The target is an Rrf2 family transcriptional regulator.

Target sequence: MKISTRSRYGLRLMFELGLRYHEPLVQLKVIADTQQISEKYLSQIIIPLRAAGLVESVRGSQGGYRLAKTPQSITVREVIETLEGSLYPVDCSDGKECPRQKICPSTSVWTRLGDKIIETLDAITLENMIEDYRNRISADLAFDI

Starting minibinder sequence: GREEALRELDRLFRLLFRVVREFVEAEMRGDEAEKERKRREIAKIDNQIVNVLYDNGMGSPAVIEAIRQMLRAAARRYREEWRRRQ

Folding the sequences together gives this model.
Amino acid sequence: MKISTRSRYGLRLMFELGLRYHEPLVQLKVIADTQQISEKYLSQIIIPLRAAGLVESVRGSQGGYRLAKTPQSITVREVIETLEGSLYPVDCSDGKECPRQKICPSTSVWTRLGDKIIETLDAITLENMIEDYRNRISADLAFDI
Amino acid sequence: GREEALRELDRLFRLLFRVVREFVEAEMRGDEAEKERKRREIAKIDNQIVNVLYDNGMGSPAVIEAIRQMLRAAARRYREEWRRRQ
């Protein structure tokens, strides 16, 4: 199972908005430069994030964005699910119809895996990611001096 | 506001440079227990500086790197000073 480039870059976009949560707005160009992702690609990723109510734009700000909710209230699960769709490994494990669901010997395996993925990603907030980043860069300082 | 953030940063930087000097002195005399205590103290103060910078819209990767360079230069100076006193 691989997490897509779209999801990895989307999470980095959300991370930057969270890191700058106290700024009134953040330009996509700033995020593009900081994260080394093309501005064009970020503009594509941000569309579903806005539609899901995770990001908002300010009309008349010409490319300014901010988080729609606090970093403490946004989970990694919400971000990844918005960008990937279902987090279940197979269609029949996420409640979609499968003609063999009652007799398929592997259905409970995939359902249990999907449940664990959801549980894991729900436990991680953007705020957790921001705190971990800040702690990590500070903890390494004495090895660098 | 911004003026208060700058005063807090000034206080935190003065504290940080003092603790970096203490870290270097412990390092140079081989006091590993004191060196480790100062390493943790450095990390704590640096984290406070980073948080103040970002919370006030003053933080960026470039700003953090400039701070790192300043601290590296200070540590080199403190090591040289210590050696000259031997």

Every structure described here, and every gain, loss or neutral effect, is a computed estimate rather than a measurement.

## Round 1: G57N

Is the G57N variant worth pursuing for binding? No, it is predicted to bind worse. The binder's G57, in the loop after helix 2, has no steady contact with the target, yet with asparagine there the complex cannot be modelled with confidence. Perhaps a polar side chain of this size fits the loop poorly.

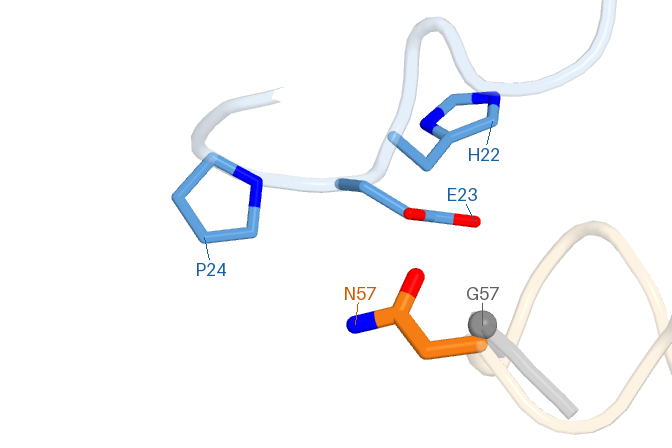
G57N laid onto the earlier design's pose near target H22, E23 and P24, with the old side chain gray, the new one orange and target residues blue. These views use one predicted model apiece and draw its polar contacts as dashes; the discussion ignores those that don't recur across predictions.

## Round 2: N51D

Does N51D leave the target bound more firmly than the starting design does? No, less firmly, by prediction. N51, on binder helix 2, hydrogen-bonds to target R134. Aspartate might seem a natural partner for arginine, but no reliable binding arrangement emerges, suggesting that the neutral amide matters.

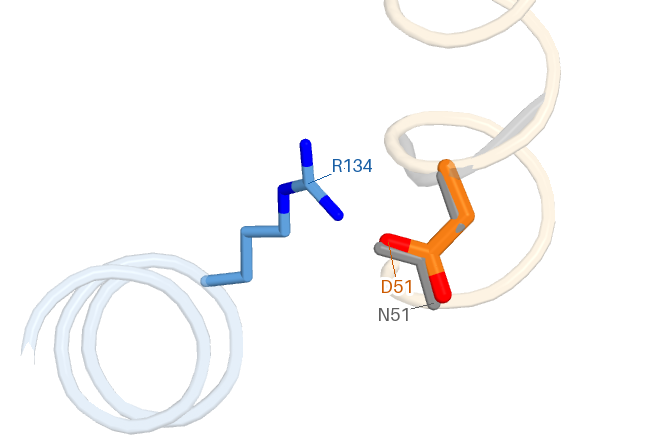
N51D laid onto the earlier design's pose beside target R134.

## Round 3: G57A

Is G57A expected to enhance affinity or reduce it? It is expected to enhance it. Alanine rests against target E23, a contact glycine lacks. A methyl group probably fills a little space without asparagine's bulk or polarity, and it may also steady the loop. G57A is carried forward.

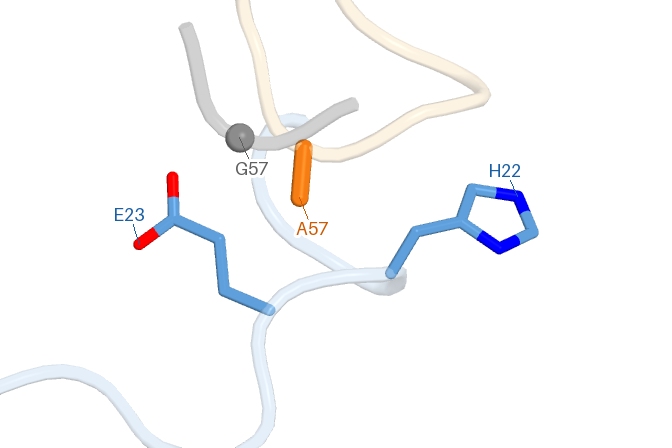
G57A with target H22 and E23.

## Round 4: F23L

How does F23L change binding? It leaves predicted binding about as is. On binder helix 1, F23 lies against target A142 and I145, while leucine reaches only I145. Binder I42 shifts from target L141 to A142 and I145, perhaps compensating, and binder R72 leaves I145. The ring seems dispensable, but F23 stays.

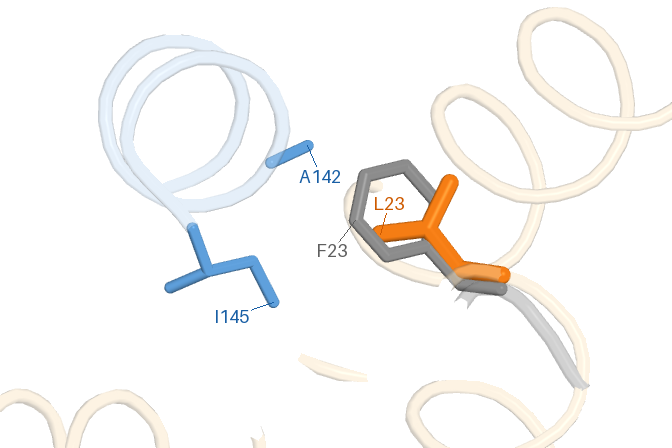
F23L with target A142 and I145.

## Round 5: N47L

Is N47L likely to harm binding? No, it is predicted to help. On binder helix 2, N47 hydrogen-bonds to target N135 and the backbone of R134. Leucine trades those bonds for packing against the same residues and keeps the backbone hydrogen bond to target S138. Binder I42 also gains contact with target A142. Covering this surface with a nonpolar group is apparently worth more than the lost bonds. N47L joins the design.

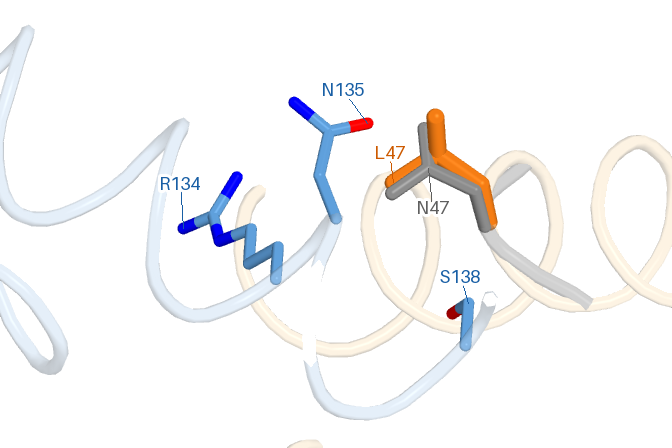
N47L with target R134, N135 and S138.

## Round 6: L47T

Does the L47T variant bind more tightly than the best design so far? No, predicted binding is far weaker. Where leucine covers target R134 and N135, threonine yields no trustworthy model of the complex. Shorter than leucine or asparagine and branched close to the backbone, it may lack reach and suit the helix poorly.

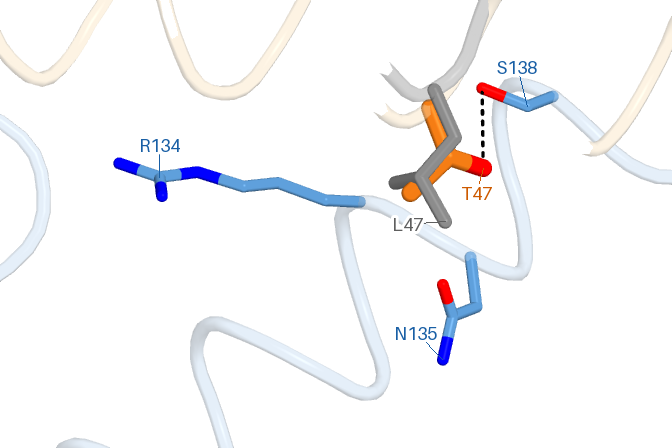
L47T with target R134, N135 and S138.

## Round 7: R39Y

Is R39Y worth pursuing? No, it is predicted to bind far worse. R39, on binder helix 2, lies along target A142 and F143. Tyrosine keeps A142 and hydrogen-bonds to the backbone of target A139, but loses F143. Arginine's flexible reach, or its positive charge near the target's acidic end, may be what is missing.

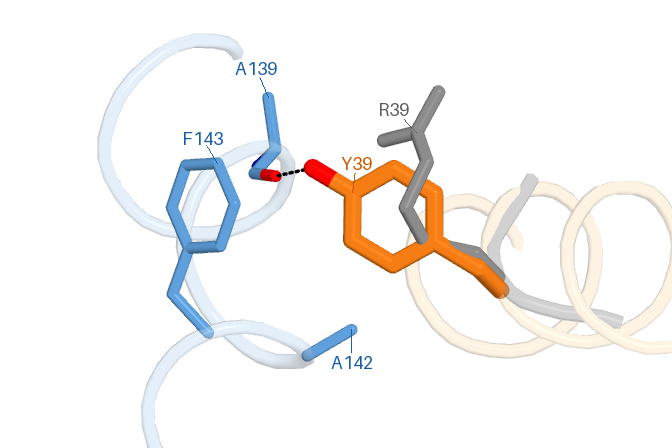
R39Y with target A139, A142 and F143.

## Round 8: N51W

Would N51W hold the target more firmly? No, much less firmly, according to the prediction. Tryptophan replaces the amide that hydrogen-bonds to target R134, and the binder's placement becomes uncertain. Taken with N51D, this suggests a site that prefers a compact, uncharged polar group.

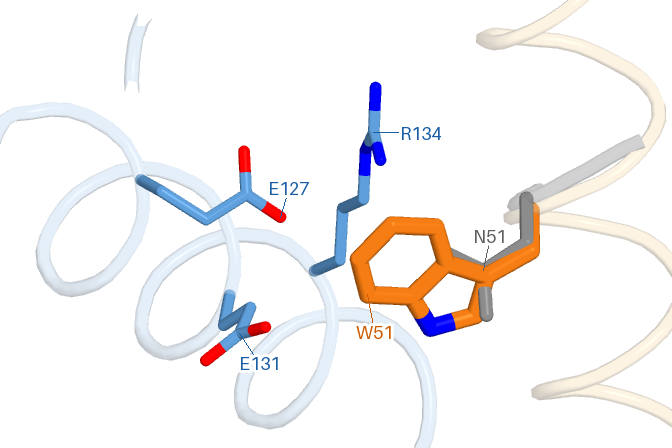
N51W with target E127, E131 and R134.

## Round 9: V50Q

Should we expect V50Q to raise affinity or lower it? It is expected to lower it. V50, on binder helix 2, nestles against target R134 and I137. Glutamine keeps R134 and hydrogen-bonds to target S138, but gives up I137. The binder also loses hydrogen bonds from L47 and N51 and a contact from I42. New contacts from binder R39 and P61 do not appear to repay this, so the site probably favors a nonpolar side chain.

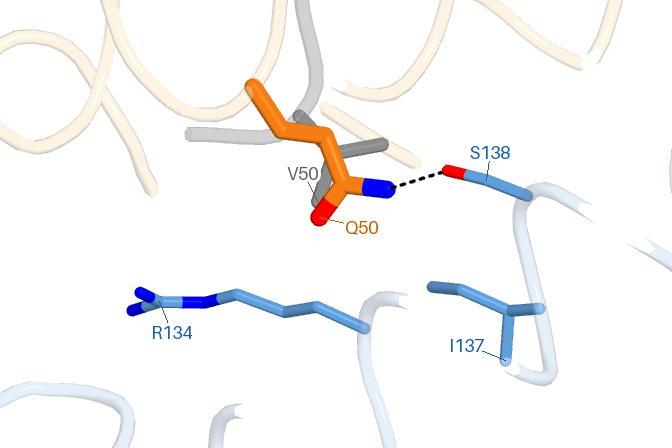
V50Q with target R134, I137 and S138.

## Round 10: R39L

What does R39L do to binding? It sharply erodes predicted binding. Arginine's contacts with target A142 and F143 might look like a job for leucine, yet this variant has no dependable modelled position on the target. As with tyrosine, the loss of a long, flexible, charged side chain is a plausible cause.

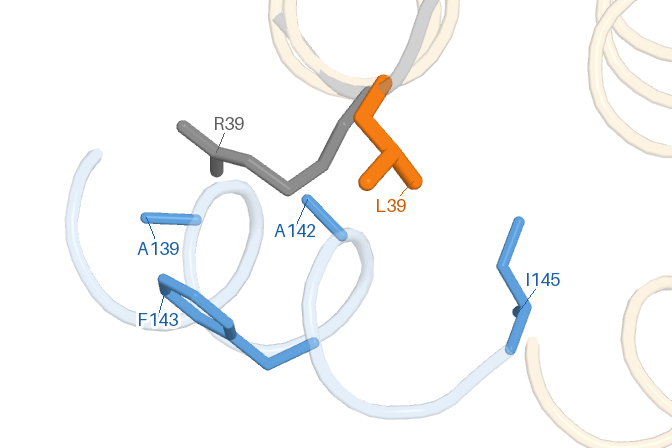
R39L with target A139, A142, F143 and I145.

## Round 11: Y54S

Is Y54S likely to be harmful? Yes, it is predicted to be very harmful. Y54, late in binder helix 2, leans on target L19 and R134. With serine, confidence in the modelled complex is lost. Serine keeps a hydroxyl, so the broad ring is probably what counts.

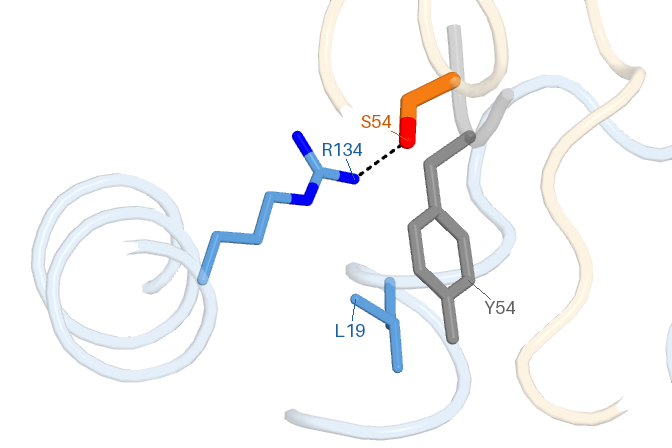
Y54S with target L19 and R134.

## Round 12: R79V

Does the R79V variant bind more tightly than the best design so far? No, its computed binding is weaker. From binder helix 3, R79 hydrogen-bonds to the backbone of I145, the last residue of the target sequence. Valine, short and nonpolar, cannot make that bond and finds no lasting contact. Binder I42 also loses target A142.

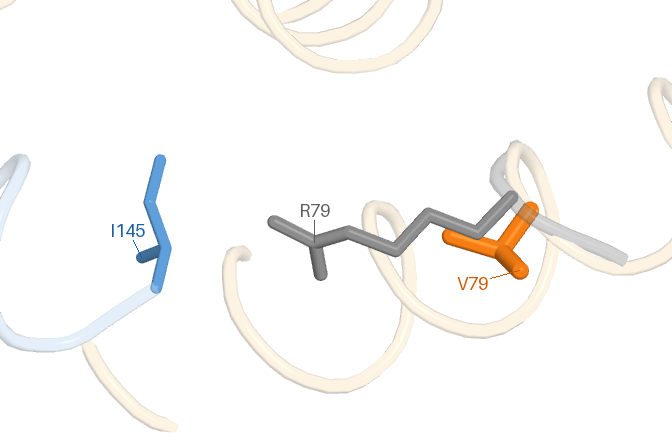
R79V with target I145.

## Round 13: G59K

Is G59K worth pursuing for binding? No, it is predicted to bind far worse. G59, in the binder's loop, only grazes target E23, and lysine finds no steady partner. Binder A57 loses E23, binder D55 loses its salt bridge to target R134, and binder I42 moves from target L141 to I145. The loop may need glycine's small size or backbone freedom to position its neighbors.

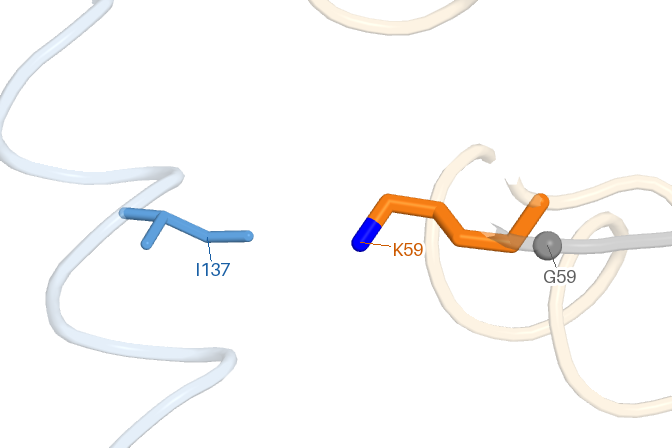
G59K with target I137.

## Round 14: D46L

Does D46L leave the target bound more firmly? Yes, far more firmly in the prediction. D46, on binder helix 2, hydrogen-bonds to target S138 and sits against S138 and L141. Leucine gives up the bond, keeps both contacts and adds target A142. Replacing a charge with a hydrophobic group beside L141 and A142 probably makes this patch easier to bury.

The surroundings adjust too. Binder R39 gains hydrogen bonds to the backbone of target A142 and F143, and binder I64 meets target I137, while binder V20, I42 and R68 each lose a contact. D46L is carried forward.

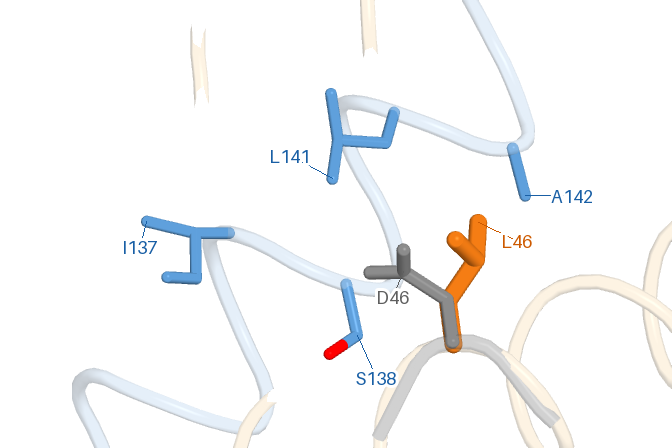
D46L with target I137, S138, L141 and A142.

## Round 15: R29E

Is R29E expected to enhance affinity or reduce it? It is expected to do neither. Neither arginine nor glutamate at this site on binder helix 1 makes steady contact with the target, which probably explains why reversing the charge matters so little. R29 stays.

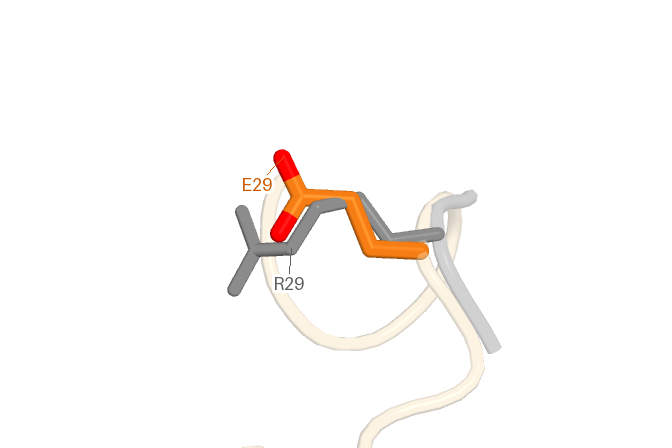
R29E, with no target residue close enough to be drawn.

## Round 16: V50I

How does V50I change binding? Predicted binding stays about the same. Isoleucine keeps valine's contacts with target R134 and I137 and adds S138, while binder L47 loses its backbone hydrogen bond to S138. Unlike glutamine, it preserves the nonpolar contact with I137, which may be why it is tolerated. V50 stays.

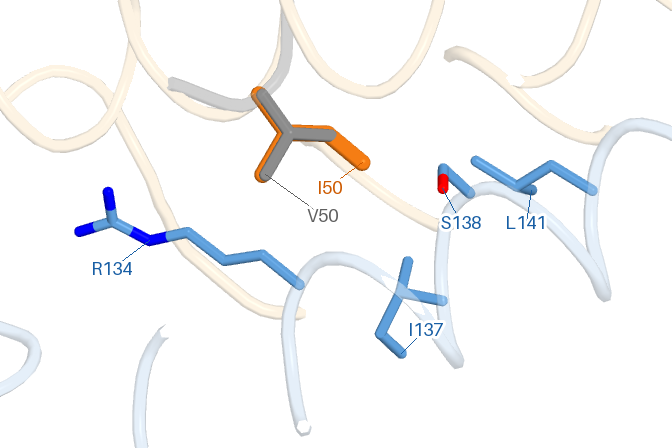
V50I with target R134, I137, S138 and L141.

## Round 17: Y54W

Is Y54W likely to harm binding? No, it is predicted to be neutral. Tryptophan keeps tyrosine's contact with target L19 and exchanges R134 for I137. Set beside Y54S, this suggests that either large ring can cover the patch. Y54 stays.

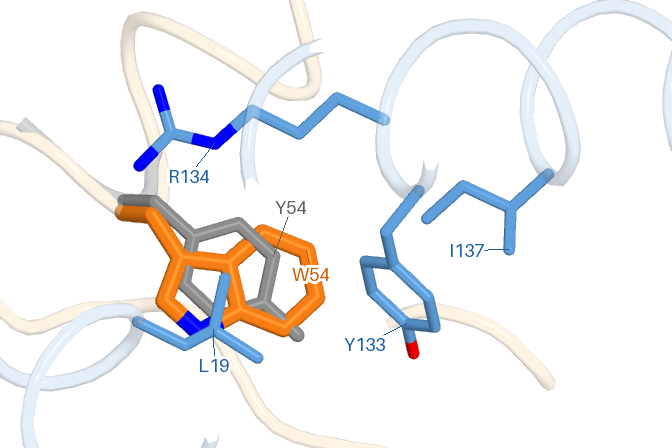
Y54W with target L19, Y133, R134 and I137.

## Round 18: A43G

Does the A43G variant bind more tightly than the best design so far? No, computed binding is essentially unchanged. A43, on binder helix 2, just brushes target S138, A139 and A142, and glycine still skims S138 and A142. The methyl group seems to contribute little, and A43 stays.

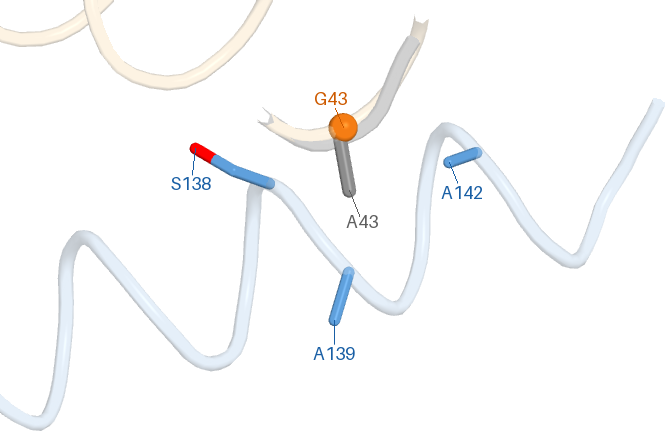
A43G with target S138, A139 and A142.

## What the target wants

The best design overall combines G57A, N47L and D46L. It is predicted to bind far better than the starting design, with a confidently modelled interface.

Final sequence: GREEALRELDRLFRLLFRVVREFVEAEMRGDEAEKERKRREIAKILLQIVNVLYDNAMGSPAVIEAIRQMLRAAARRYREEWRRRQ

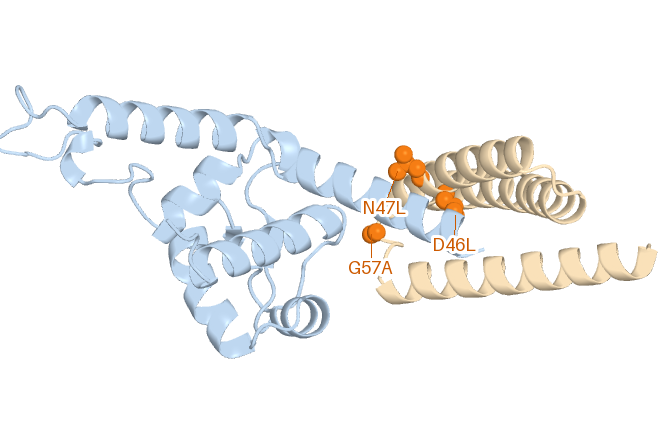
The whole final complex, with the target pale blue, the binder pale orange and side chains that differ from the start as orange spheres.

The predictions favor nonpolar packing from binder helix 2 along the target's last helix, from R134 to A142. That means leucine at binder positions 46 and 47, even at the cost of hydrogen bonds, valine or isoleucine at 50, and a large aromatic ring at 54 against target L19.

They also favor keeping particular polar partners: binder N51 for target R134, and binder R39 and R79 for the backbone at the target's end. Binder D55 forms a salt bridge with target R134, and binder R68 and R72 with target D144, though none of these three is tested by a replacement.

In the binder's loop, the predictions favor small residues, alanine at 57 and glycine at 59, while positions 23, 29 and 43 tolerate the replacements tried. They argue against tyrosine or leucine at 39, threonine at 47, glutamine at 50, aspartate or tryptophan at 51, serine at 54, valine at 79, and larger polar side chains at 57 and 59.